Q: What are the two sequences?

A: The target is an EexN family lipoprotein from Serratia fonticola, possibly just one domain of it: MKLKVMLLIISSILISGCGEEEVKSKQWWIEHPEETVNKYLECKKSGKDTPNCRNISDASIHLSKIHEPMKRIAKEEADKIKKDRGL

The starting binder is an antibody Fv: VH: QVQLVQSGAEVKKPGSSVKVSCKASGGTFSKSRIGWVRQAPGQGLEWVGSVIVIYGYKNYARKFQGRVTITADKSSNIAYMELTSLRFEDTAVYYCARMKPPGDSPLAYNLPANFDVWGQGTTVTVSS VL: QSALTQPPSASGSPGQSVTISCTGTYNDVDDFDFVSWYQQHAGKVPKLMIFEVSKRPSGVPDRFSGSKSGNTASLTVSGLQAEDEADYYCSSADEDDGEIVFGGGTKLTVL

In silico complex, binder last:
Amino acid sequence: MKLKVMLLIISSILISGCGEEEVKSKQWWIEHPEETVNKYLECKKSGKDTPNCRNISDASIHLSKIHEPMKRIAKEEADKIKKDRGL
Amino acid sequence: QVQLVQSGAEVKKPGSSVKVSCKASGGTFSKSRIGWVRQAPGQGLEWVGSVIVIYGYKNYARKFQGRVTITADKSSNIAYMELTSLRFEDTAVYYCARMKPPGDSPLAYNLPANFDVWGQGTTVTVSS
Amino acid sequence: QSALTQPPSASGSPGQSVTISCTGTYNDVDDFDFVSWYQQHAGKVPKLMIFEVSKRPSGVPDRFSGSKSGNTASLTVSGLQAEDEADYYCSSADEDDGEIVFGGGTKLTVL
Repeated sequence: MKLKVMLLIISSILISGCGEEEVKSKQWWIEHPEETVNKYLECKKSGKDTPNCRNISDASIHLSKIHEPMKRIAKEEADKIKKDRGL
Repeated sequence: QVQLVQSGAEVKKPGSSVKVSCKASGGTFSKSRIGWVRQAPGQGLEWVGSVIVIYGYKNYARKFQGRVTITADKSSNIAYMELTSLRFEDTAVYYCARMKPPGDSPLAYNLPANFDVWGQGTTVTVSS
Repeated sequence: QSALTQPPSASGSPGQSVTISCTGTYNDVDDFDFVSWYQQHAGKVPKLMIFEVSKRPSGVPDRFSGSKSGNTASLTVSGLQAEDEADYYCSSADEDDGEIVFGGGTKLTVL
């Protein structure tokens, strides 16, 4: 099952290389926290400036207050910022 | 050099609303967090709320939730704070101030930040 | 709600050093890594003096210094001058909910 899902995901990316992914609203991302965590990490790693990555930014701030996986990511980023700034 | 210029003084009746503007010049408005801080006569500084301009994310002090709306217009470089259902204790000088985030990630924009540039203040007087 | 406690007043003679404290609850210790300090002269707007515990903005004299230990941040004004007479506010934020908090303020008098 995981291999078929991975292959489908890869095939979808390759097939849609000329198209764009569906844009979801800020509210949609807030209402789908597990998808938001995964997309936030993808956007952070890729550095891409897409409509979904912009919408995820707002949603991740909201979720960092109420959703434990996002809270943990926020803490890790804060700790890294503190360390890099000599705090 | 960055400047924040606020709208003029307001005299309001209890139960009415006030909307204060804060125009930024000489800097990058879109990469800022704009905070609103008030000071009642003879009192200390009190945070009202803020907006992260690029994301439109708003954070209001619990005391003001339900009565305050903070917005930003990137095309004009103006931030607004609207306070409704005014009471006598809302009489204060209202400052806008720029908050510079300590990092560039979306989550970093909401970390504690300093108020490095202050507007001149807008006096709001609530009286009968 | 997190509270930041400052002494209501402090005083010193010209040339002396004065330290103003800013104490939070035990649970706010990590928030003190971003403590900032503001000076406000009577009738004037606040001015940022210290950020990120101990850093000075350009144009702030080095006789203003900041530090922290545990849940207490400190502002030290050395070589006290008459123009240092003002109200001083510390500020930090709750890392979880992002609310900004100011201390109650300290009126510094130069004798």

Q: Where do they meet?

A: Structures and outcomes alike are computed, not measured in experiments. H: and L: mark the binder's heavy and light chains, each numbered sequentially rather than by an antibody scheme; unprefixed residues belong to the target.

The site is mostly helical. The heavy chain's third loop, CDR-H3, lies against Tyr40, Ile61, Ala74 and their neighbours, while CDR-H2 reaches Ser57 and Ile61. The light chain meets Lys82, Arg85 and Leu87 at the target's C-terminal end.

Q: What does the first trial, H:Tyr57→His + L:Gly98→Asp, do?

A: The modelled interaction gets stronger. In CDR-H2, histidine gives up tyrosine's packing on His62, keeps Ile61 and adds a hydrogen bond to Asp58. In CDR-L3, aspartate forms a salt bridge with Lys65, which glycine only grazed. Either new polar pairing could explain the gain, which comes despite lost bonds to Lys82 and Arg85 elsewhere. Both replacements carry forward.

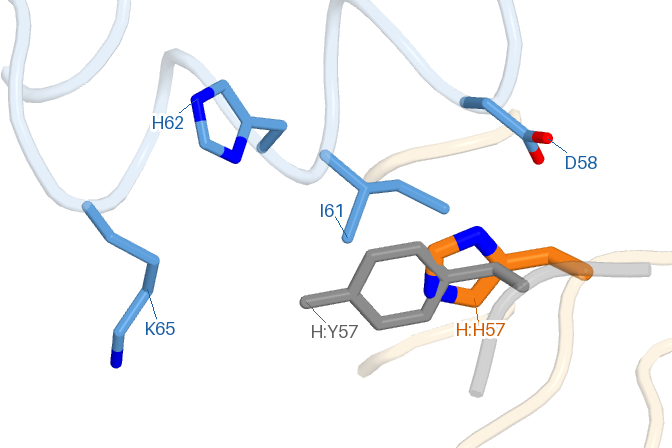
H:Tyr57→His near target Asp58, Ile61, His62 and Lys65, with the old side chain gray, the new one orange and target residues blue. Only one of the repeated predictions is pictured each time, with dashes for its possible hydrogen bonds; the description keeps to bonds found in a majority of the models.

Q: And H:Ser105→Ala + H:Asn110→Thr + L:Phe34→His?

A: This falls far behind the best design so far in the prediction, with no reliable docking. In CDR-H3, alanine lacks the hydroxyl that bonded to Tyr40 and Glu77, and threonine replaces a residue resting on Ile61. In CDR-L1, a more polar ring replaces the one against Lys82 and Leu87. Any of these could matter.

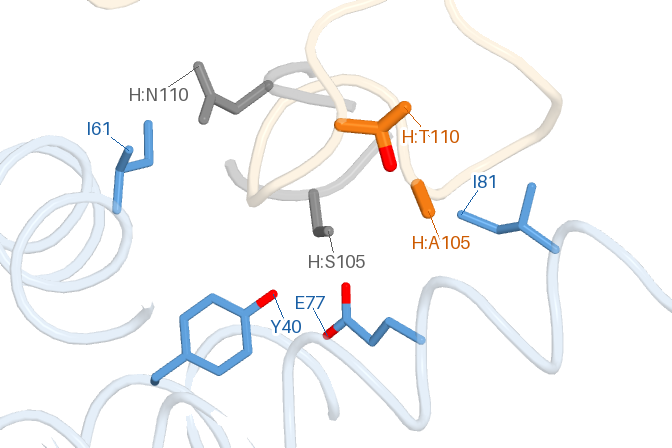
H:Ser105→Ala + H:Asn110→Thr, laid onto the earlier design's pose, near target Tyr40, Ile61, Glu77 and Ile81.

Q: How about H:Ser105→Asn + H:Asn110→Ser?

A: The pair is expected to hurt. H:Asn105 only brushes Tyr40, Lys44 and Glu77, without serine's hydrogen bonds, and the shorter H:Ser110 hardly reaches Ile61. Polarity alone seems insufficient; length and geometry probably count too.

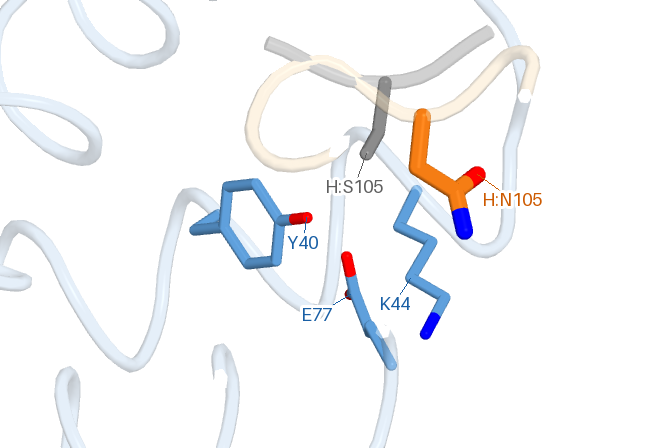
H:Ser105→Asn beside target Tyr40, Lys44 and Glu77.

Q: What follows from H:His57→Phe + H:Leu107→Ala + L:Phe51→Trp?

A: The variant is predicted to bind much more weakly, and its placement is uncertain. H:Leu107, in CDR-H3, lay among Tyr40, Ile61, Ile73 and Ala74, so alanine would probably leave a gap. H:Phe57 cannot hydrogen-bond to Asp58, and tryptophan enlarges a framework residue that just skimmed Arg85. Their effects cannot be separated.

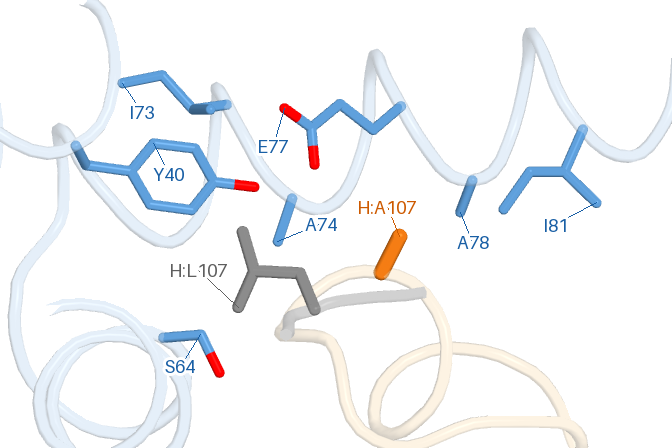
H:Leu107→Ala among target Tyr40, Ile73, Ala74 and Glu77.

Q: What about H:Asn110→Ile + L:Phe34→Asp?

A: The modelled interaction gets much weaker. Isoleucine still rests on Ile61, but L:Asp34 loses the ring's packing on Lys82 and Leu87 and gains no salt bridge. That suggests this spot needs nonpolar surface more than charge, though H:Ser105 also loses its bond to Tyr40.

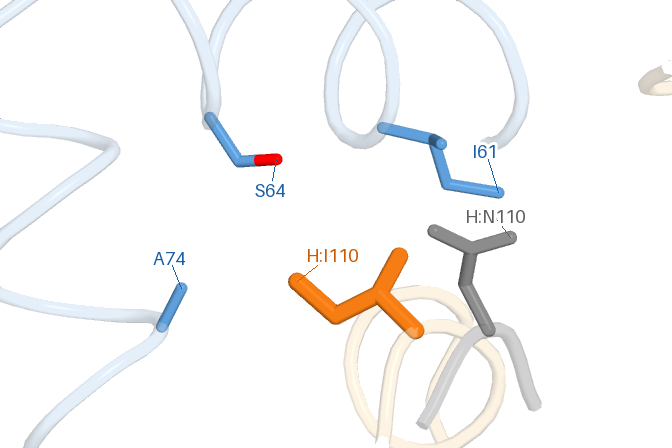
H:Asn110→Ile near target Ile61, Ser64 and Ala74.

Q: How does H:His57→Lys + H:Leu107→Val + L:Lys55→Tyr fare?

A: It comes out far behind in the prediction, without a dependable pose. Valine has less reach than leucine, and flexible lysine may not reproduce histidine's fit at Asp58 and Ile61. Tyrosine removes a like charge near Arg85, but it replaces a CDR-L2 residue that hydrogen-bonded to that arginine's backbone.

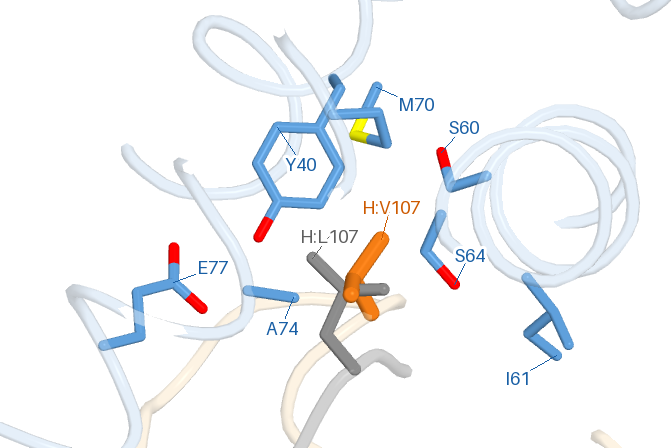
H:Leu107→Val amid target Tyr40, Ile61, Met70 and Ala74.

Q: And H:Leu111→Gly + L:Glu52→Asp?

A: Together they are expected to hurt badly, and no convincing complex emerges. Glycine removes the CDR-H3 side chain that covered Ala78 and Ile81. In CDR-L2, aspartate keeps the charge but may be too short for glutamate's salt bridge to Arg85 and packing on Leu87.

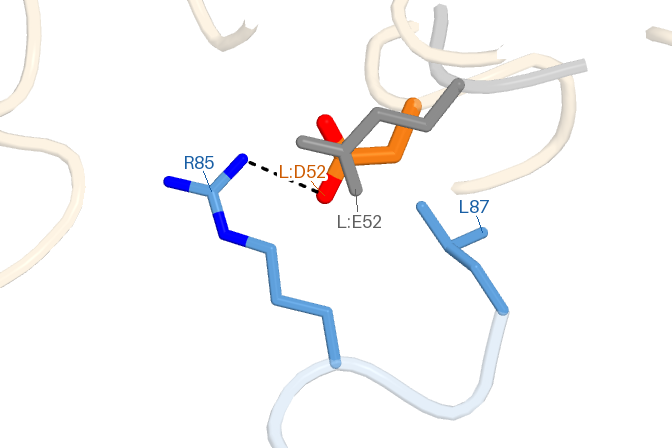
L:Glu52→Asp beside target Arg85 and Leu87.

Q: What happens with H:Pro102→Leu + H:Ala108→Gly?

A: The design is predicted to bind more tightly, and both CDR-H3 replacements stay. Proline lay against Ile81 and Arg85, while leucine here keeps only Arg85. Glycine, like alanine, just skirts Glu77 and Ile81. L:Glu52 adds packing on Arg85, but the contacts explain little; a more flexible loop may settle better.

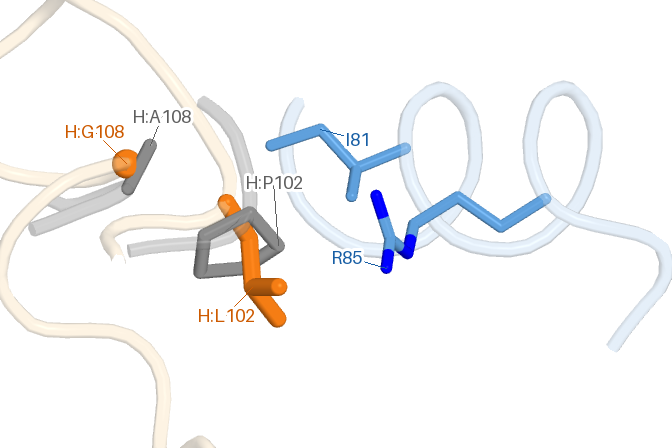
H:Pro102→Leu + H:Ala108→Gly near target Ile81 and Arg85.

Q: What does H:Pro112→Leu + L:Asp96→Glu change?

A: The prediction is about level, so neither is adopted. In CDR-H3, H:Leu112 stays clear of the target, as proline did, and in CDR-L3 either acid only grazes Lys65. Nearby, L:Glu95 gains bonds to Lys65 and Lys82 while L:Asp30 loses one to Lys82, with no evident net benefit.

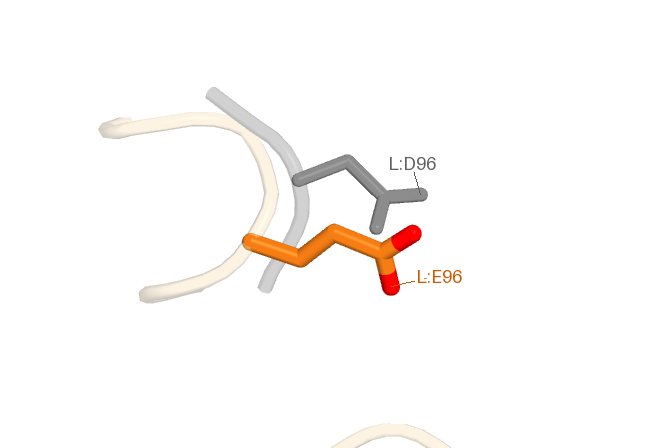
L:Asp96→Glu, with no target residue close enough to be drawn.

Q: What about H:Val53→Pro + H:Pro106→Phe + L:Asp30→Gly?

A: Predicted binding is much weaker. In CDR-H3, H:Pro106 sat against Tyr40, Ser57 and Ile61; phenylalanine trades Tyr40 for Ser60. In CDR-L1, glycine loses a backbone hydrogen bond with Lys82, although L:Asp31 picks up a salt bridge there. H:Pro53, like valine, has no lasting target contact but could distort CDR-H2.

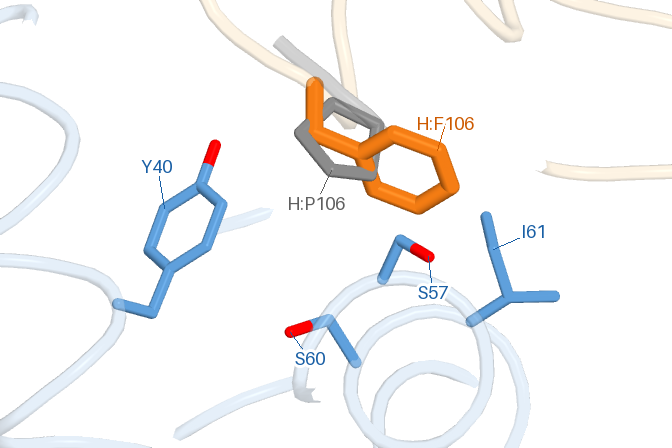
H:Pro106→Phe near target Tyr40, Ser57, Ser60 and Ile61.

Q: And H:Pro106→Phe + H:Asn110→Leu + H:Pro112→Leu?

A: The modelled interaction weakens sharply. This time phenylalanine lies against Tyr40, Cys43 and Ile56, leaving Ser57 and Ile61, and H:Ser105 loses its bond to Tyr40. H:Leu110 keeps Ile61, and H:Leu112 remains away from the target. Removing both prolines may disturb the loop's shape.

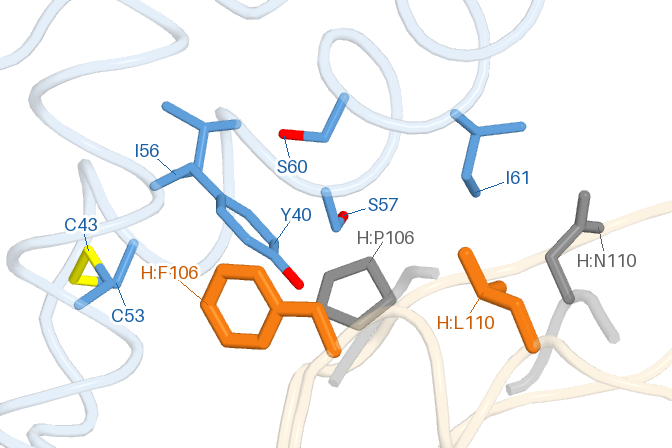
H:Pro106→Phe + H:Asn110→Leu with target Tyr40, Cys43, Ile56, Ser57 and Ile61.

Q: How does H:His57→Tyr + H:Pro106→Phe turn out?

A: It lands behind in the prediction. Tyrosine packs against Ser57, Asp58 and Ile61 but lacks histidine's hydrogen bond. Phenylalanine again swaps Tyr40 for Ser60, and H:Leu107 slips off Ile61. Every variant with H:Phe106 has lost ground, which suggests compact proline fits better, though that replacement never appears alone.

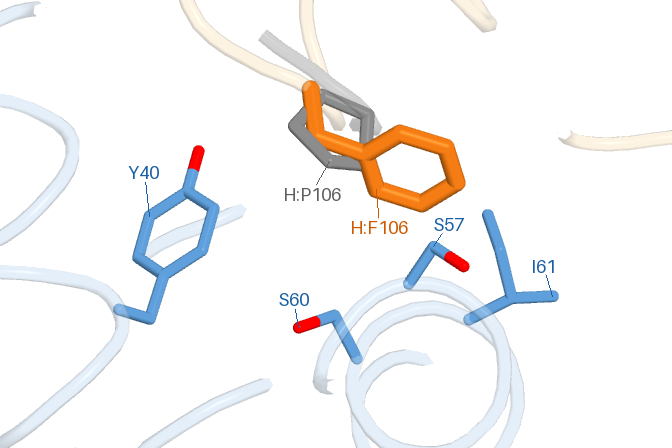
H:Pro106→Phe alongside target Tyr40, Ser57, Ser60 and Ile61.

Q: What does H:Leu107→Phe + L:Val29→Asp do?

A: This pair is expected to help and becomes the best design so far. Phenylalanine keeps Tyr40, Ile61, Ala74 and Glu77 and extends to Ser60, Ser64 and Met70, though Ile73 and the H:Ser105 bond to Tyr40 drop out. Neither residue at L:29, in CDR-L1, holds a target contact, so fuller packing of this largely nonpolar patch is the likelier cause.

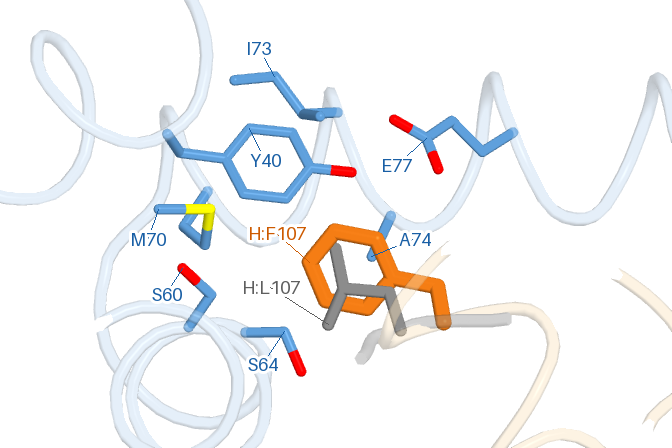
H:Leu107→Phe among target Tyr40, Ser60, Ser64, Met70 and Ala74.

Q: And H:Pro101→Glu + H:Phe107→Leu?

A: The prediction puts it far behind. Leucine gives up Ser64 and Met70, and H:Tyr55 loses a backbone hydrogen bond with Lys26. Neither residue at H:101 engages the target, but since leucine served in earlier designs, losing a proline that shapes CDR-H3 may add to the drop.

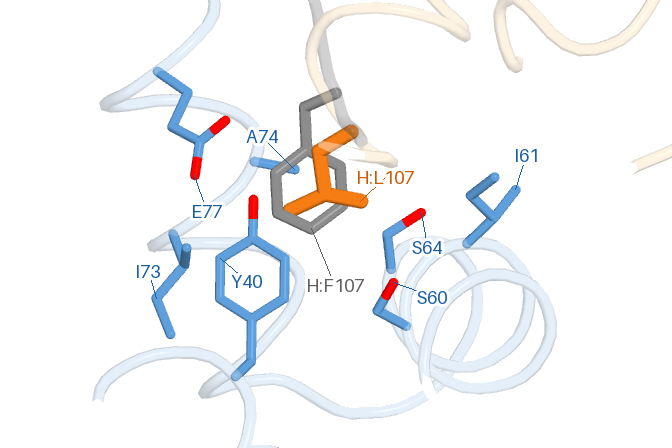
H:Phe107→Leu amid target Tyr40, Ser60, Ile61 and Ser64.

Q: What comes of H:Ile52→Met + H:Asn114→Ala + L:Asp96→Glu?

A: The modelled interaction strengthens, and all three are kept. In CDR-H2, the longer methionine settles against Ile61, which isoleucine scarcely reached. H:114, in CDR-H3, stays off the target, and L:Glu96 still only skims Lys65. The added hydrophobic packing is a plausible explanation, though it is not isolated.

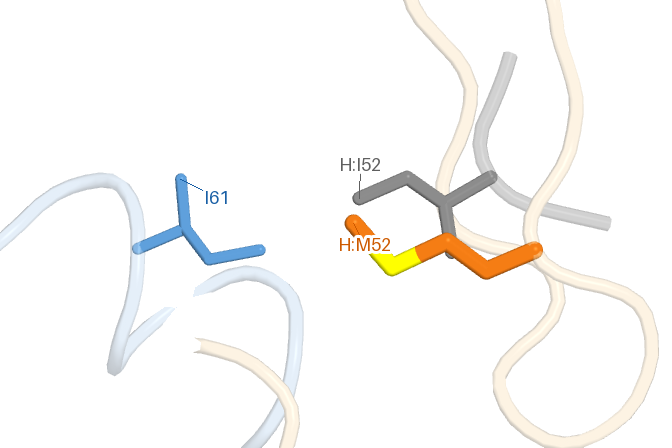
H:Ile52→Met beside target Ile61.

Q: How about H:Pro106→Leu + H:Phe107→Gln + L:Phe34→Tyr?

A: These are expected to hurt a great deal. H:Leu106 and L:Tyr34 retain their predecessors' partners, but glutamine leaves the patch around Tyr40, Ile61 and Met70 for Glu77 and Ala78. H:Ser105 also loses its bond to Glu77. A polar amide probably cannot stand in for the ring there.

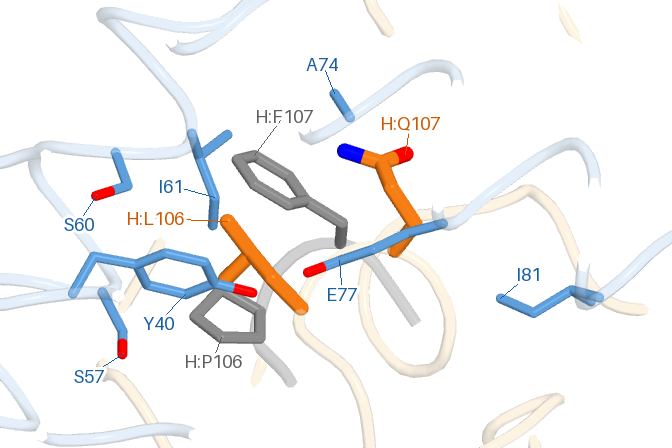
H:Phe107→Gln + H:Pro106→Leu near target Tyr40, Ile61, Ala74 and Glu77.

Q: What about H:His57→Phe + L:Glu96→Asp + L:Asp98→Asn?

A: The variant is predicted to bind far more weakly. Phenylalanine holds neither Asp58 nor Ile61, neutral L:Asn98 forfeits the Lys65 salt bridge, and L:Asp96 loses even its faint contact with that lysine. Both polar pairings from the first trial vanish together, which suggests they matter without showing which matters more.

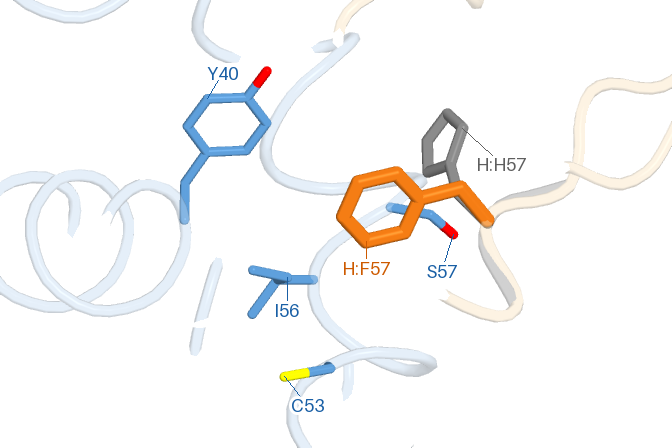
H:His57→Phe, with the old binder laid onto the new pose, near target Tyr40, Cys53, Ile56 and Ser57.

Q: And H:Asn110→Ser + L:Phe34→Leu?

A: The modelled interaction gets weaker. Serine again falls short of Ile61, while leucine only brushes Lys82 and Leu87, where the ring lay snugly. Both smaller side chains seem to leave surface uncovered, and L:Glu95 loses its backbone hydrogen bond with Lys65.

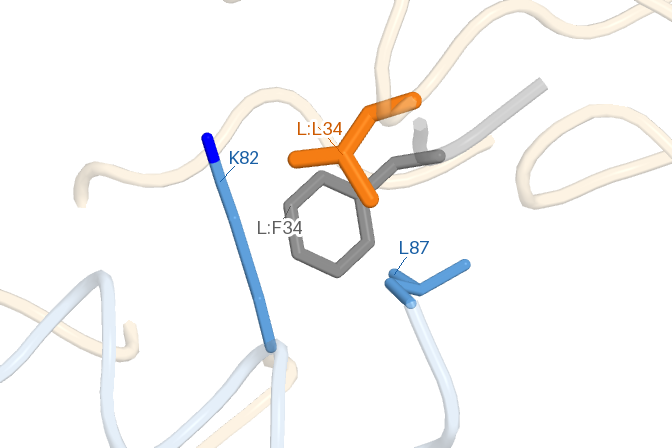
L:Phe34→Leu beside target Lys82 and Leu87.

Q: Which design is best overall?

A: The one carrying H:Ile52→Met + H:Tyr57→His + H:Pro102→Leu + H:Leu107→Phe + H:Ala108→Gly + H:Asn114→Ala + L:Val29→Asp + L:Asp96→Glu + L:Gly98→Asp. It comes out far ahead of the start in the prediction, with a confidently modelled interface.

Its sequence is: VH: QVQLVQSGAEVKKPGSSVKVSCKASGGTFSKSRIGWVRQAPGQGLEWVGSVMVIYGHKNYARKFQGRVTITADKSSNIAYMELTSLRFEDTAVYYCARMKPLGDSPFGYNLPAAFDVWGQGTTVTVSS VL: QSALTQPPSASGSPGQSVTISCTGTYNDDDDFDFVSWYQQHAGKVPKLMIFEVSKRPSGVPDRFSGSKSGNTASLTVSGLQAEDEADYYCSSADEEDDEIVFGGGTKLTVL

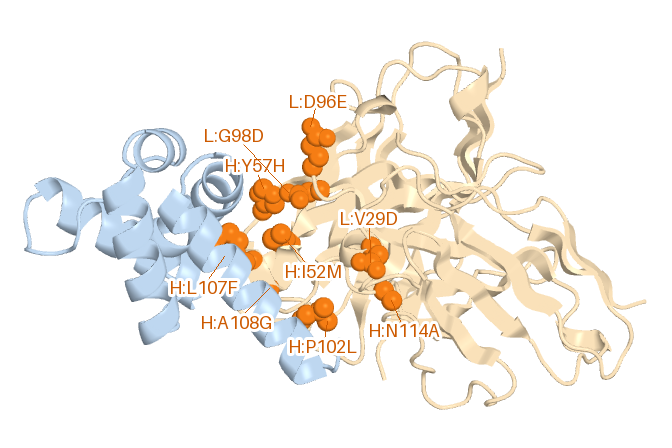
The whole final complex, with the target pale blue, the binder pale orange and side chains that differ from the start as orange spheres.

Q: What does this target want from a binder?

A: The predictions favor a large hydrophobic side chain at H:107, with phenylalanine spanning Tyr40, Ile61, Met70, Ile73 and Ala74. Around it, they favor compact H:Pro106 and the small hydroxyl of H:Ser105, which bonds to Tyr40 and Glu77 in the final model. H:Met52 and H:Asn110 cover Ile61, H:Leu111 covers Ala78 and Ile81, H:Leu102 meets Ile81 and Arg85, and aromatic L:Phe34 lies against Lys82 and Leu87.

At the edges, they favor polar partners with the reach to pair: H:His57 with Asp58, L:Asp98 with Lys65, L:Asp33 with Lys82, and L:Glu52 with Arg85.

They weigh against small or polar residues at H:107, a bulky ring at H:106, shortening side chains that pack, and giving up those hydrogen bonds and salt bridges. Because every trial combines replacements, the preference at any single position remains an inference.